# Mutations at the interface of a nanobody and a BrnT-like toxin

Target, a BrnT-like toxin from Loccivirinae (possibly one domain of it): MREKLYHREIGFPAGFRPPRDLVMVSYSDHALNAAKDDRYGDMHLPPRMRLSDFDVIEIGVIGNRVSKILFRGELDDERDLCIVLIPNGRGPWKCKTVWINIRTDAHNTLNVAKYERV

Starting binder, a 113-residue nanobody: QVQLQESGGGLVQAGGSLRLSCAASGNRLDLLTMGWYRQAPGKEREFVAAIYRLGVTQYADSVKGRFTISRDNAKNTVYLQMNSLKPEDTAVYYCASKYGKYWGQGTQVTVSS

The target site combined a loop (Tyr40 to Pro46), hydrophobic residues (Phe54, Leu75, Leu81) and an acidic cluster (Glu74, Asp76, Asp77). The starting binder engaged it mainly through CDR2, with Tyr99 of CDR3 reaching target Asp76. Numbering is sequential along each chain and follows no antibody scheme. All structures and binding outcomes were computed, and none was measured.

Each mutant was made from, and compared with, the best design so far, called the template.

## 1. R53F

Carrying R53F, the binder was predicted to bind far worse than the template. Binder Arg53 had formed salt bridges with target Glu74 and Asp77, which phenylalanine cannot do. Their loss probably contributed, although the mutant could not be placed reliably.

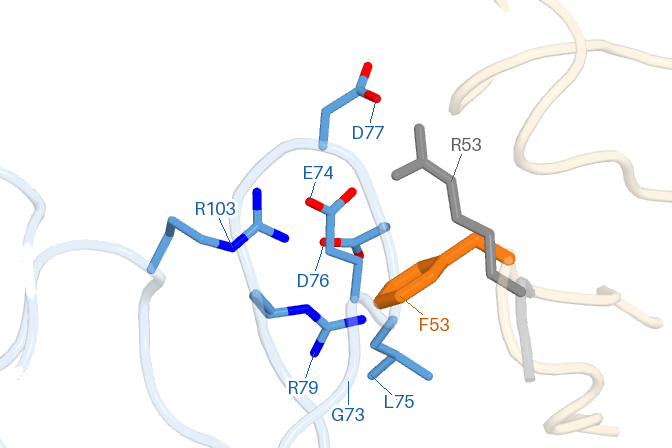
R53F on the template's pose near target Glu74, Leu75 and Asp77, with the old side chain gray, the new one orange and target residues blue. Only one of the repeated predictions is pictured each time, with dashes for its possible hydrogen bonds; the description keeps to bonds found in a majority of the models.

## 2. Y52K

The Y52K mutant was predicted to bind about as tightly as the template, which was retained. Binder Tyr52 had rested against target Leu75, whereas the lysine paired with target Asp53 in a different binding pose. The tie therefore did not show that lysine suited the original contact.

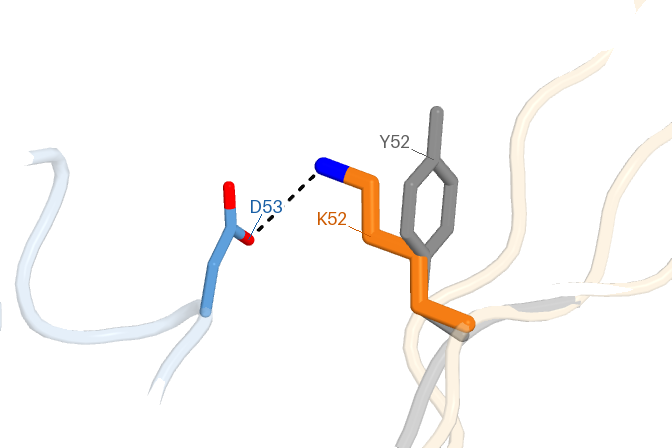
Y52K and target Asp53, with the old binder laid onto the new pose.

## 3. V56P

When V56P was introduced, the modelled complex was weaker, and its geometry was uncertain. Binder Val56 had contacted target Met43 and Leu75. Proline restricts the backbone and may have disturbed both this packing and the neighbouring backbone hydrogen bond to target His44.

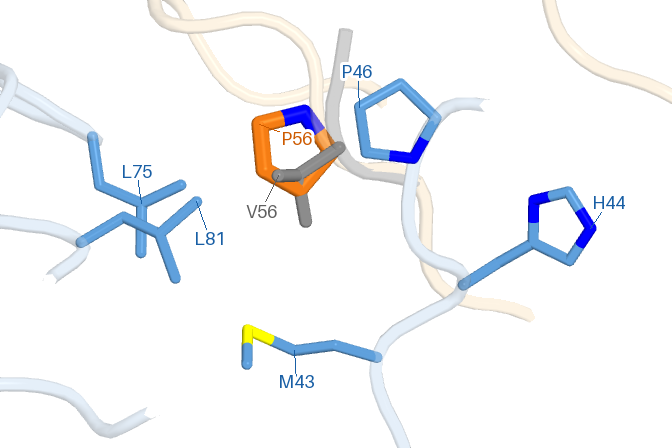
V56P on the template's pose near target Met43, His44 and Leu75.

## 4. G55K and Q58L

With G55K and Q58L, predicted binding was far worse. Binder Gly55 had grazed target His44 and Pro46, while binder Gln58 had hydrogen-bonded to the backbone of target Gly41. The added charge or the lost bond could have been responsible, but no dependable pose emerged and the effects could not be separated.

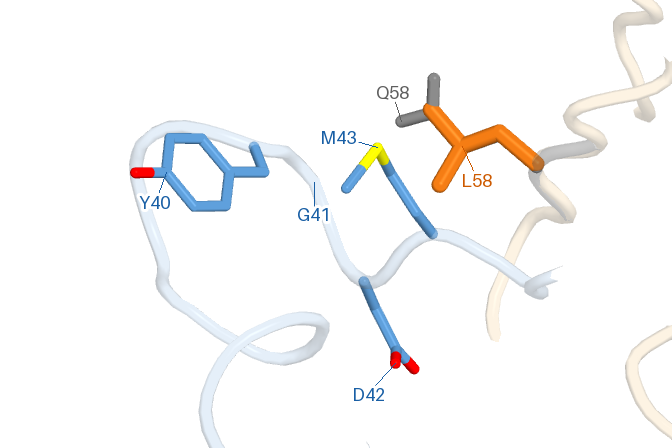
Q58L on the template's pose near target Tyr40 to Met43.

## 5. R53K and Y99S

The mutant with R53K and Y99S had about the same predicted affinity as the template and was not adopted. Binder Lys53 kept the salt bridge to target Glu74 and the backbone bond to target Leu75, but lost the bridge to target Asp77. Binder Ser99 made no stable contact. Lysine thus appeared to preserve part of the arginine's role.

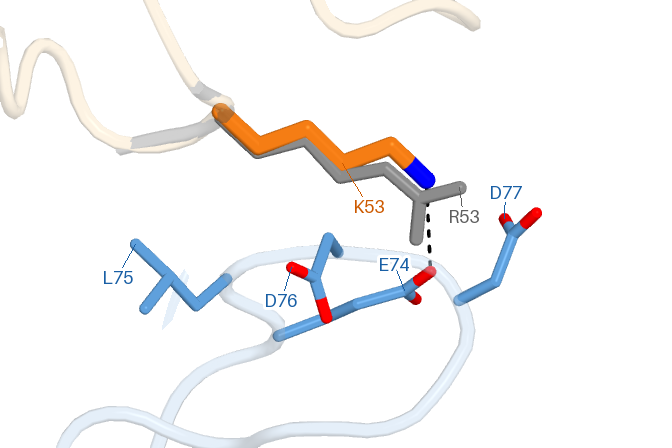
R53K beside target Glu74 to Asp77.

## 6. Y99F

When Y99F was introduced, the predicted complex was weaker and had no well-defined pose. The mutation removed the hydroxyl from binder Tyr99, which had hydrogen-bonded to target Asp76. This was at most a partial explanation, since serine had also lost that contact and was tolerated alongside R53K.

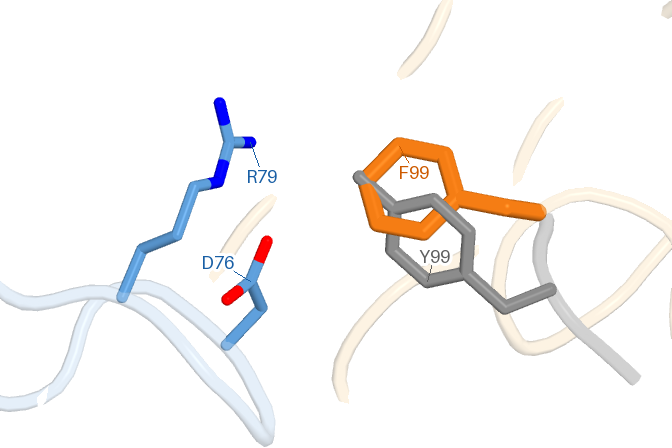
Y99F beside target Asp76 and Arg79.

## 7. R53M and Y99F

Carrying R53M and Y99F, the binder was expected to bind far worse and could not be positioned with confidence. The drop exceeded that of Y99F alone, implicating the methionine. Like phenylalanine, and unlike lysine, it offered no positive charge to target Glu74.

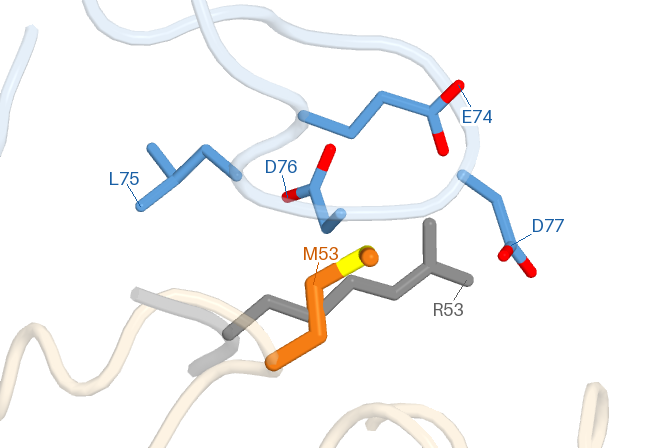
R53M on the template's pose near target Glu74 to Asp77.

## 8. Y52F

The Y52F mutant was predicted to bind more tightly and became the template. Without its hydroxyl, the ring still lay against target Leu75. Binder Leu32 and Lys98 gained contacts with target Asp77, the latter a salt bridge. Binder Arg53 gave up its own bridge to that residue, bonded to the backbone of target Glu74 and moved clear of the like-charged target Arg103. This rearrangement may have supplied the gain.

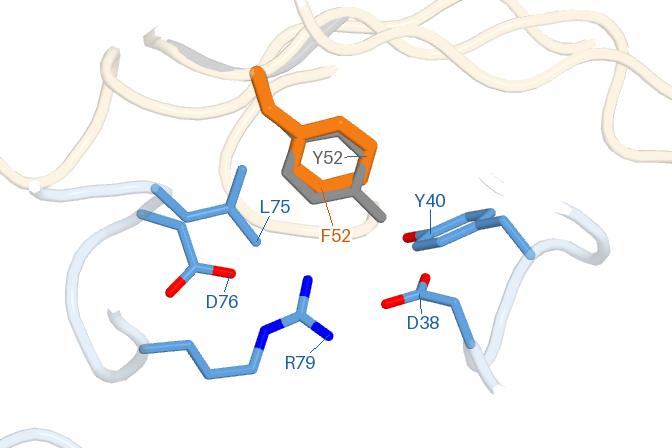
Y52F among target Tyr40, Leu75, Asp76 and Arg79.

## 9. L29R and T57S

When L29R and T57S were introduced, the modelled complex was tighter, and both were carried forward. Binder Leu29 had hardly reached target Glu74 and Asp77, whereas the arginine formed salt bridges with both, despite lying near target Arg103. Binder Ser57 kept the backbone bond to target His44 and added a further hydrogen bond to it. Either mutation could have helped.

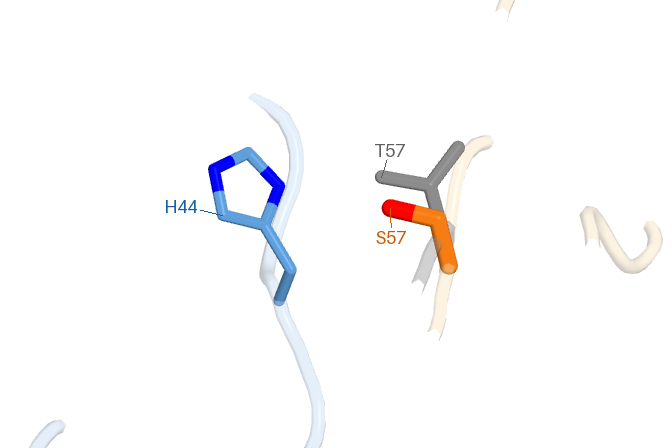
T57S beside target His44.

## 10. L32T and V56P

With L32T and V56P, the binder was predicted to bind far worse and had no reliable placement. Binder Leu32 had leaned on target Asp76, and binder Val56 on target Met43 and Leu75. Proline had already been unfavorable alone, so the threonine's share remained unknown.

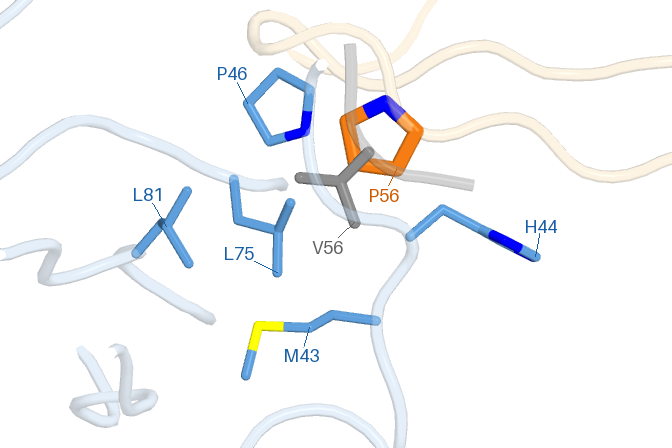
V56P among target Met43, His44, Pro46 and Leu75.

## 11. F52Y

The F52Y reversion had about the same computed affinity as the template, which kept Phe52. Either ring contacted target Leu75, although binder Arg28 lost a salt bridge to target Glu74 and binder Leu32 left target Asp76. The earlier advantage of phenylalanine seemed to depend on the surrounding sequence.

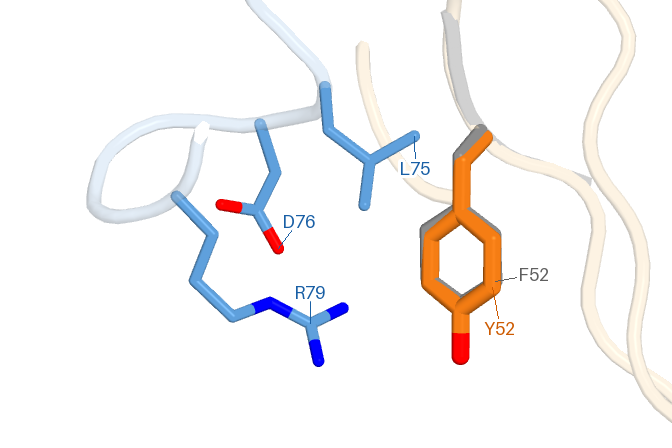
F52Y beside target Leu75, Asp76 and Arg79.

## 12. T33V

When T33V was introduced, the predicted complex was tighter, and the mutant became the template. Valine replaces the hydroxyl of threonine with a methyl group, but both residues only brushed target Asp76. Binder Leu32 gained packing against target Glu74, while binder Arg53 lost its contacts there, including the salt bridge. These shifts did not clearly explain the improvement.

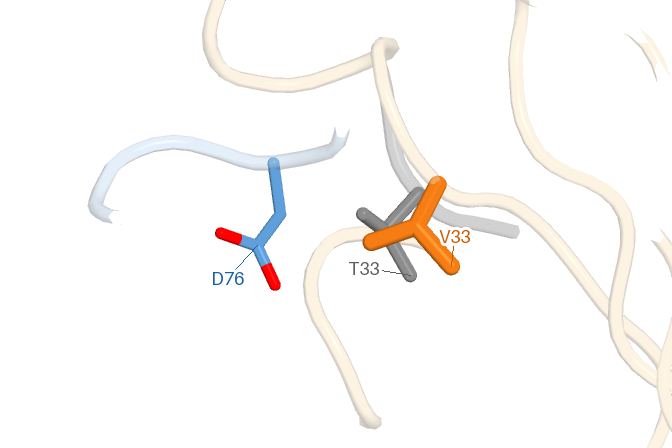
T33V beside target Asp76.

## 13. R29V

Carrying R29V, the binder was predicted to bind far worse. Binder Arg29 had paired with target Glu74, whereas the valine found no lasting contact. Binder Arg28 and Leu32 also disengaged from the acidic cluster, and contacts gained by binder Val33 and Arg53 did not compensate. The arginine at position 29 may therefore have anchored CDR1.

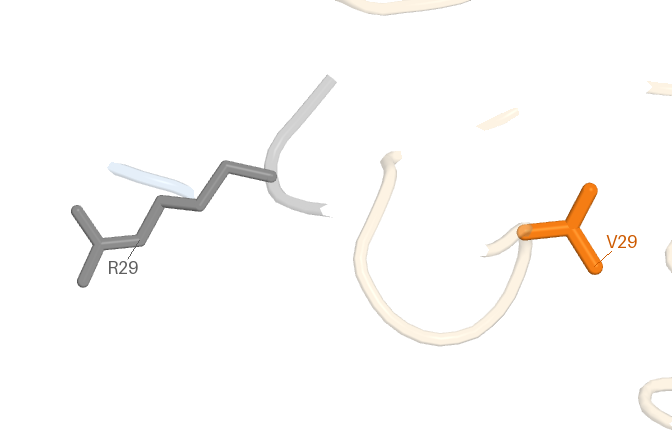
R29V, with the old binder laid onto the new pose and no target residue near enough to draw.

## 14. S57T

The S57T reversion was expected to bind about as tightly as the template, which kept Ser57. The backbone bond to target His44 persisted, while contact with target Tyr40 passed from binder Gln58 to binder Tyr37 and Phe47. The tie suggested that L29R had provided most of the gain in mutant 9.

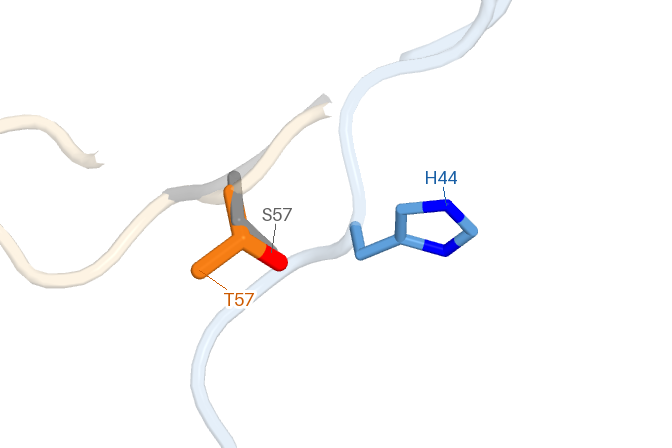
S57T beside target His44.

## 15. L54E

When L54E was introduced, the computed complex was far weaker, with no trustworthy pose. Binder Leu54 had nestled among target Asp53, Phe54, Gly73, Glu74 and Leu81. Glutamate would probably have buried a charge against hydrophobic side chains while being repelled by the acidic ones.

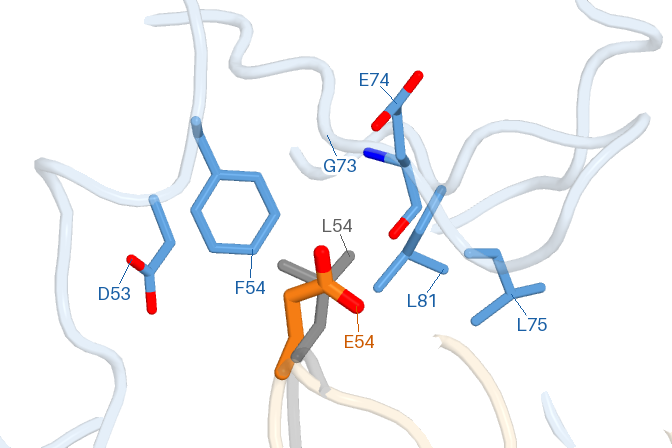
L54E on the template's pose near target Asp53, Phe54, Glu74 and Leu81.

## 16. L32R and G55L

With L32R and G55L, predicted binding was worse. Binder Arg32 kept the leucine's packing and added salt bridges to target Glu74 and Asp77, and binder Leu55 settled against target Pro46. However, the new arginine lay near target Arg103, and binder Arg29 lost its bridge to target Glu74. The binder's arginines may have competed for one partner, although neither mutation was tested alone.

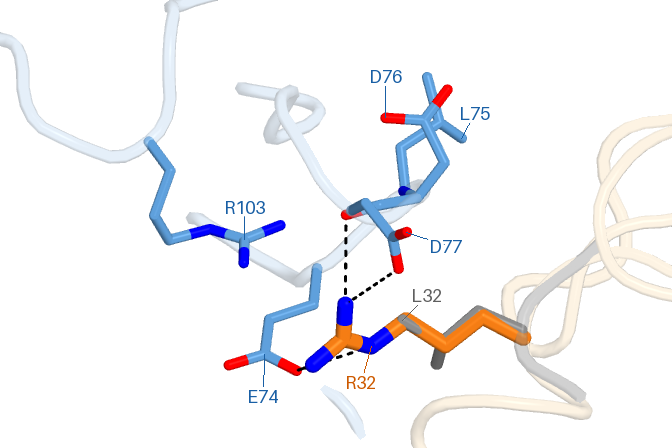
L32R beside target Glu74, Asp76, Asp77 and Arg103.

## 17. F52Y and L54T

The mutant with F52Y and L54T was predicted to bind far less tightly, and its pose was unresolved. F52Y alone had been neutral on an earlier template, making L54T the likelier cause. Threonine, shorter and more polar than leucine, would presumably have covered target Phe54 and Leu81 poorly.

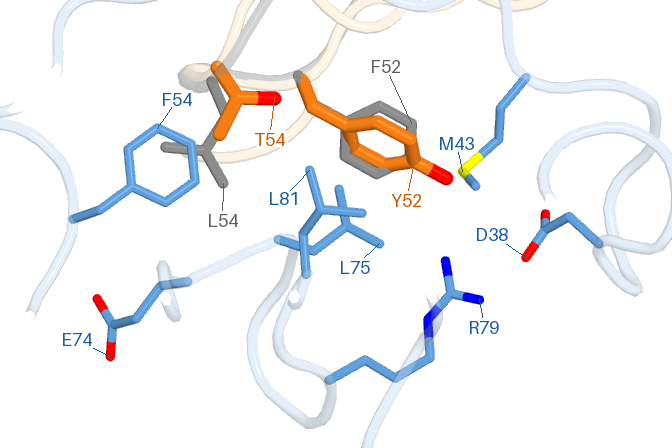
L54T and F52Y on the template's pose near target Phe54, Leu75 and Leu81.

## 18. Q58I

When Q58I was introduced, the modelled complex was weaker. Binder Gln58 had hydrogen-bonded to the backbone of target Tyr40 and Gly41, whereas the isoleucine lay against target Met43. Hydrophobic contact apparently did not make up for the polar bonds to this loop.

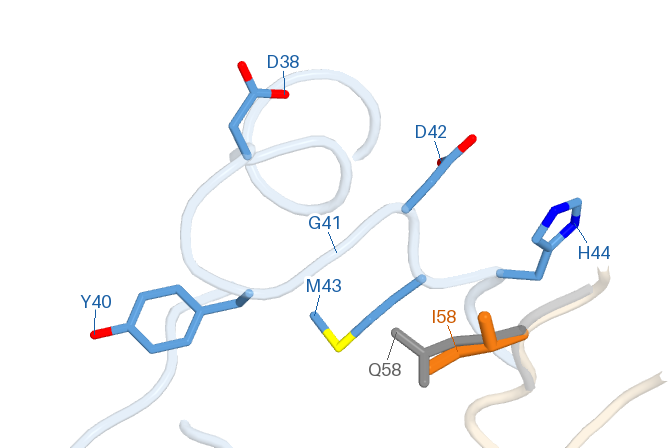
Q58I beside target Tyr40, Gly41 and Met43.

## 19. K98T

Carrying K98T, the binder was predicted to bind much like the template, which was retained. The salt bridge from binder Lys98 to target Asp77 gave way to simple packing. Binder Phe47 and Tyr99 gained contact with target Tyr40 as binder Gln58 lost its bond there. The bridge was perhaps dispensable, or offset by the new packing.

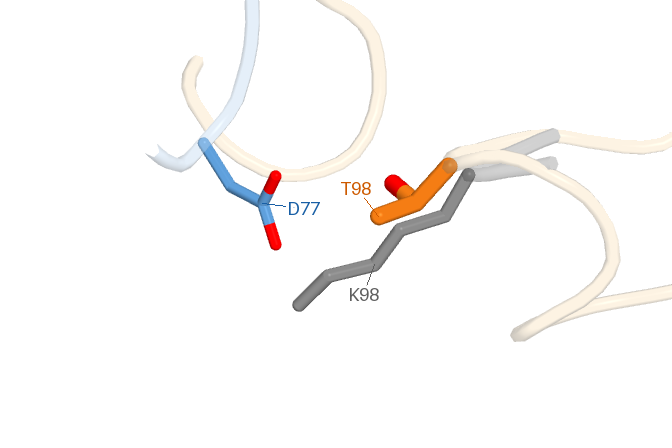
K98T beside target Asp77.

## The best design and what the target favored

The best design carried L29R, T33V, Y52F and T57S. It was predicted to bind far better than the starting nanobody, and its interface was modelled with confidence.

Final sequence: QVQLQESGGGLVQAGGSLRLSCAASGNRRDLLVMGWYRQAPGKEREFVAAIFRLGVSQYADSVKGRFTISRDNAKNTVYLQMNSLKPEDTAVYYCASKYGKYWGQGTQVTVSS

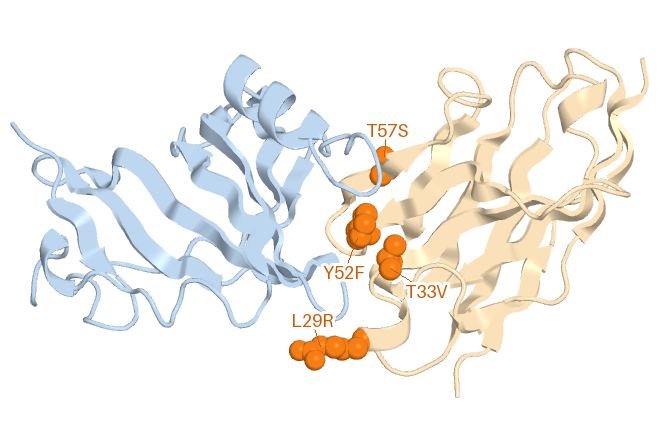
The final complex, with the target pale blue, the binder pale orange and side chains that differ from the start as orange spheres.

The predictions favored a hydrophobic centre in the binder's CDR2: Leu54 against target Phe54 and Leu81, an aromatic ring at position 52 against target Leu75, and Val56 against target Met43. The target loop was best met with hydrogen bonds, from the side chain of binder Gln58 and from the backbone of either serine or threonine at position 57.

Toward the target's acidic residues, the predictions favored well-placed positive charge. Binder Arg29, accompanied by Arg28, paired with target Glu74. Binder position 53 fared best with a basic residue, and its arginine finally paired with target Asp53, whereas the charge at binder position 98 was optional. Binder Tyr99, bonded to target Asp76 and Arg79, was preferred to phenylalanine, and binder Val33 to threonine for reasons that remained unclear.

On the binder, the predictions argued against proline at 56, acidic or small polar residues at 54, and hydrophobic replacements at 29, 53 or 58. They also counselled caution over adding an arginine where it might displace an existing salt bridge.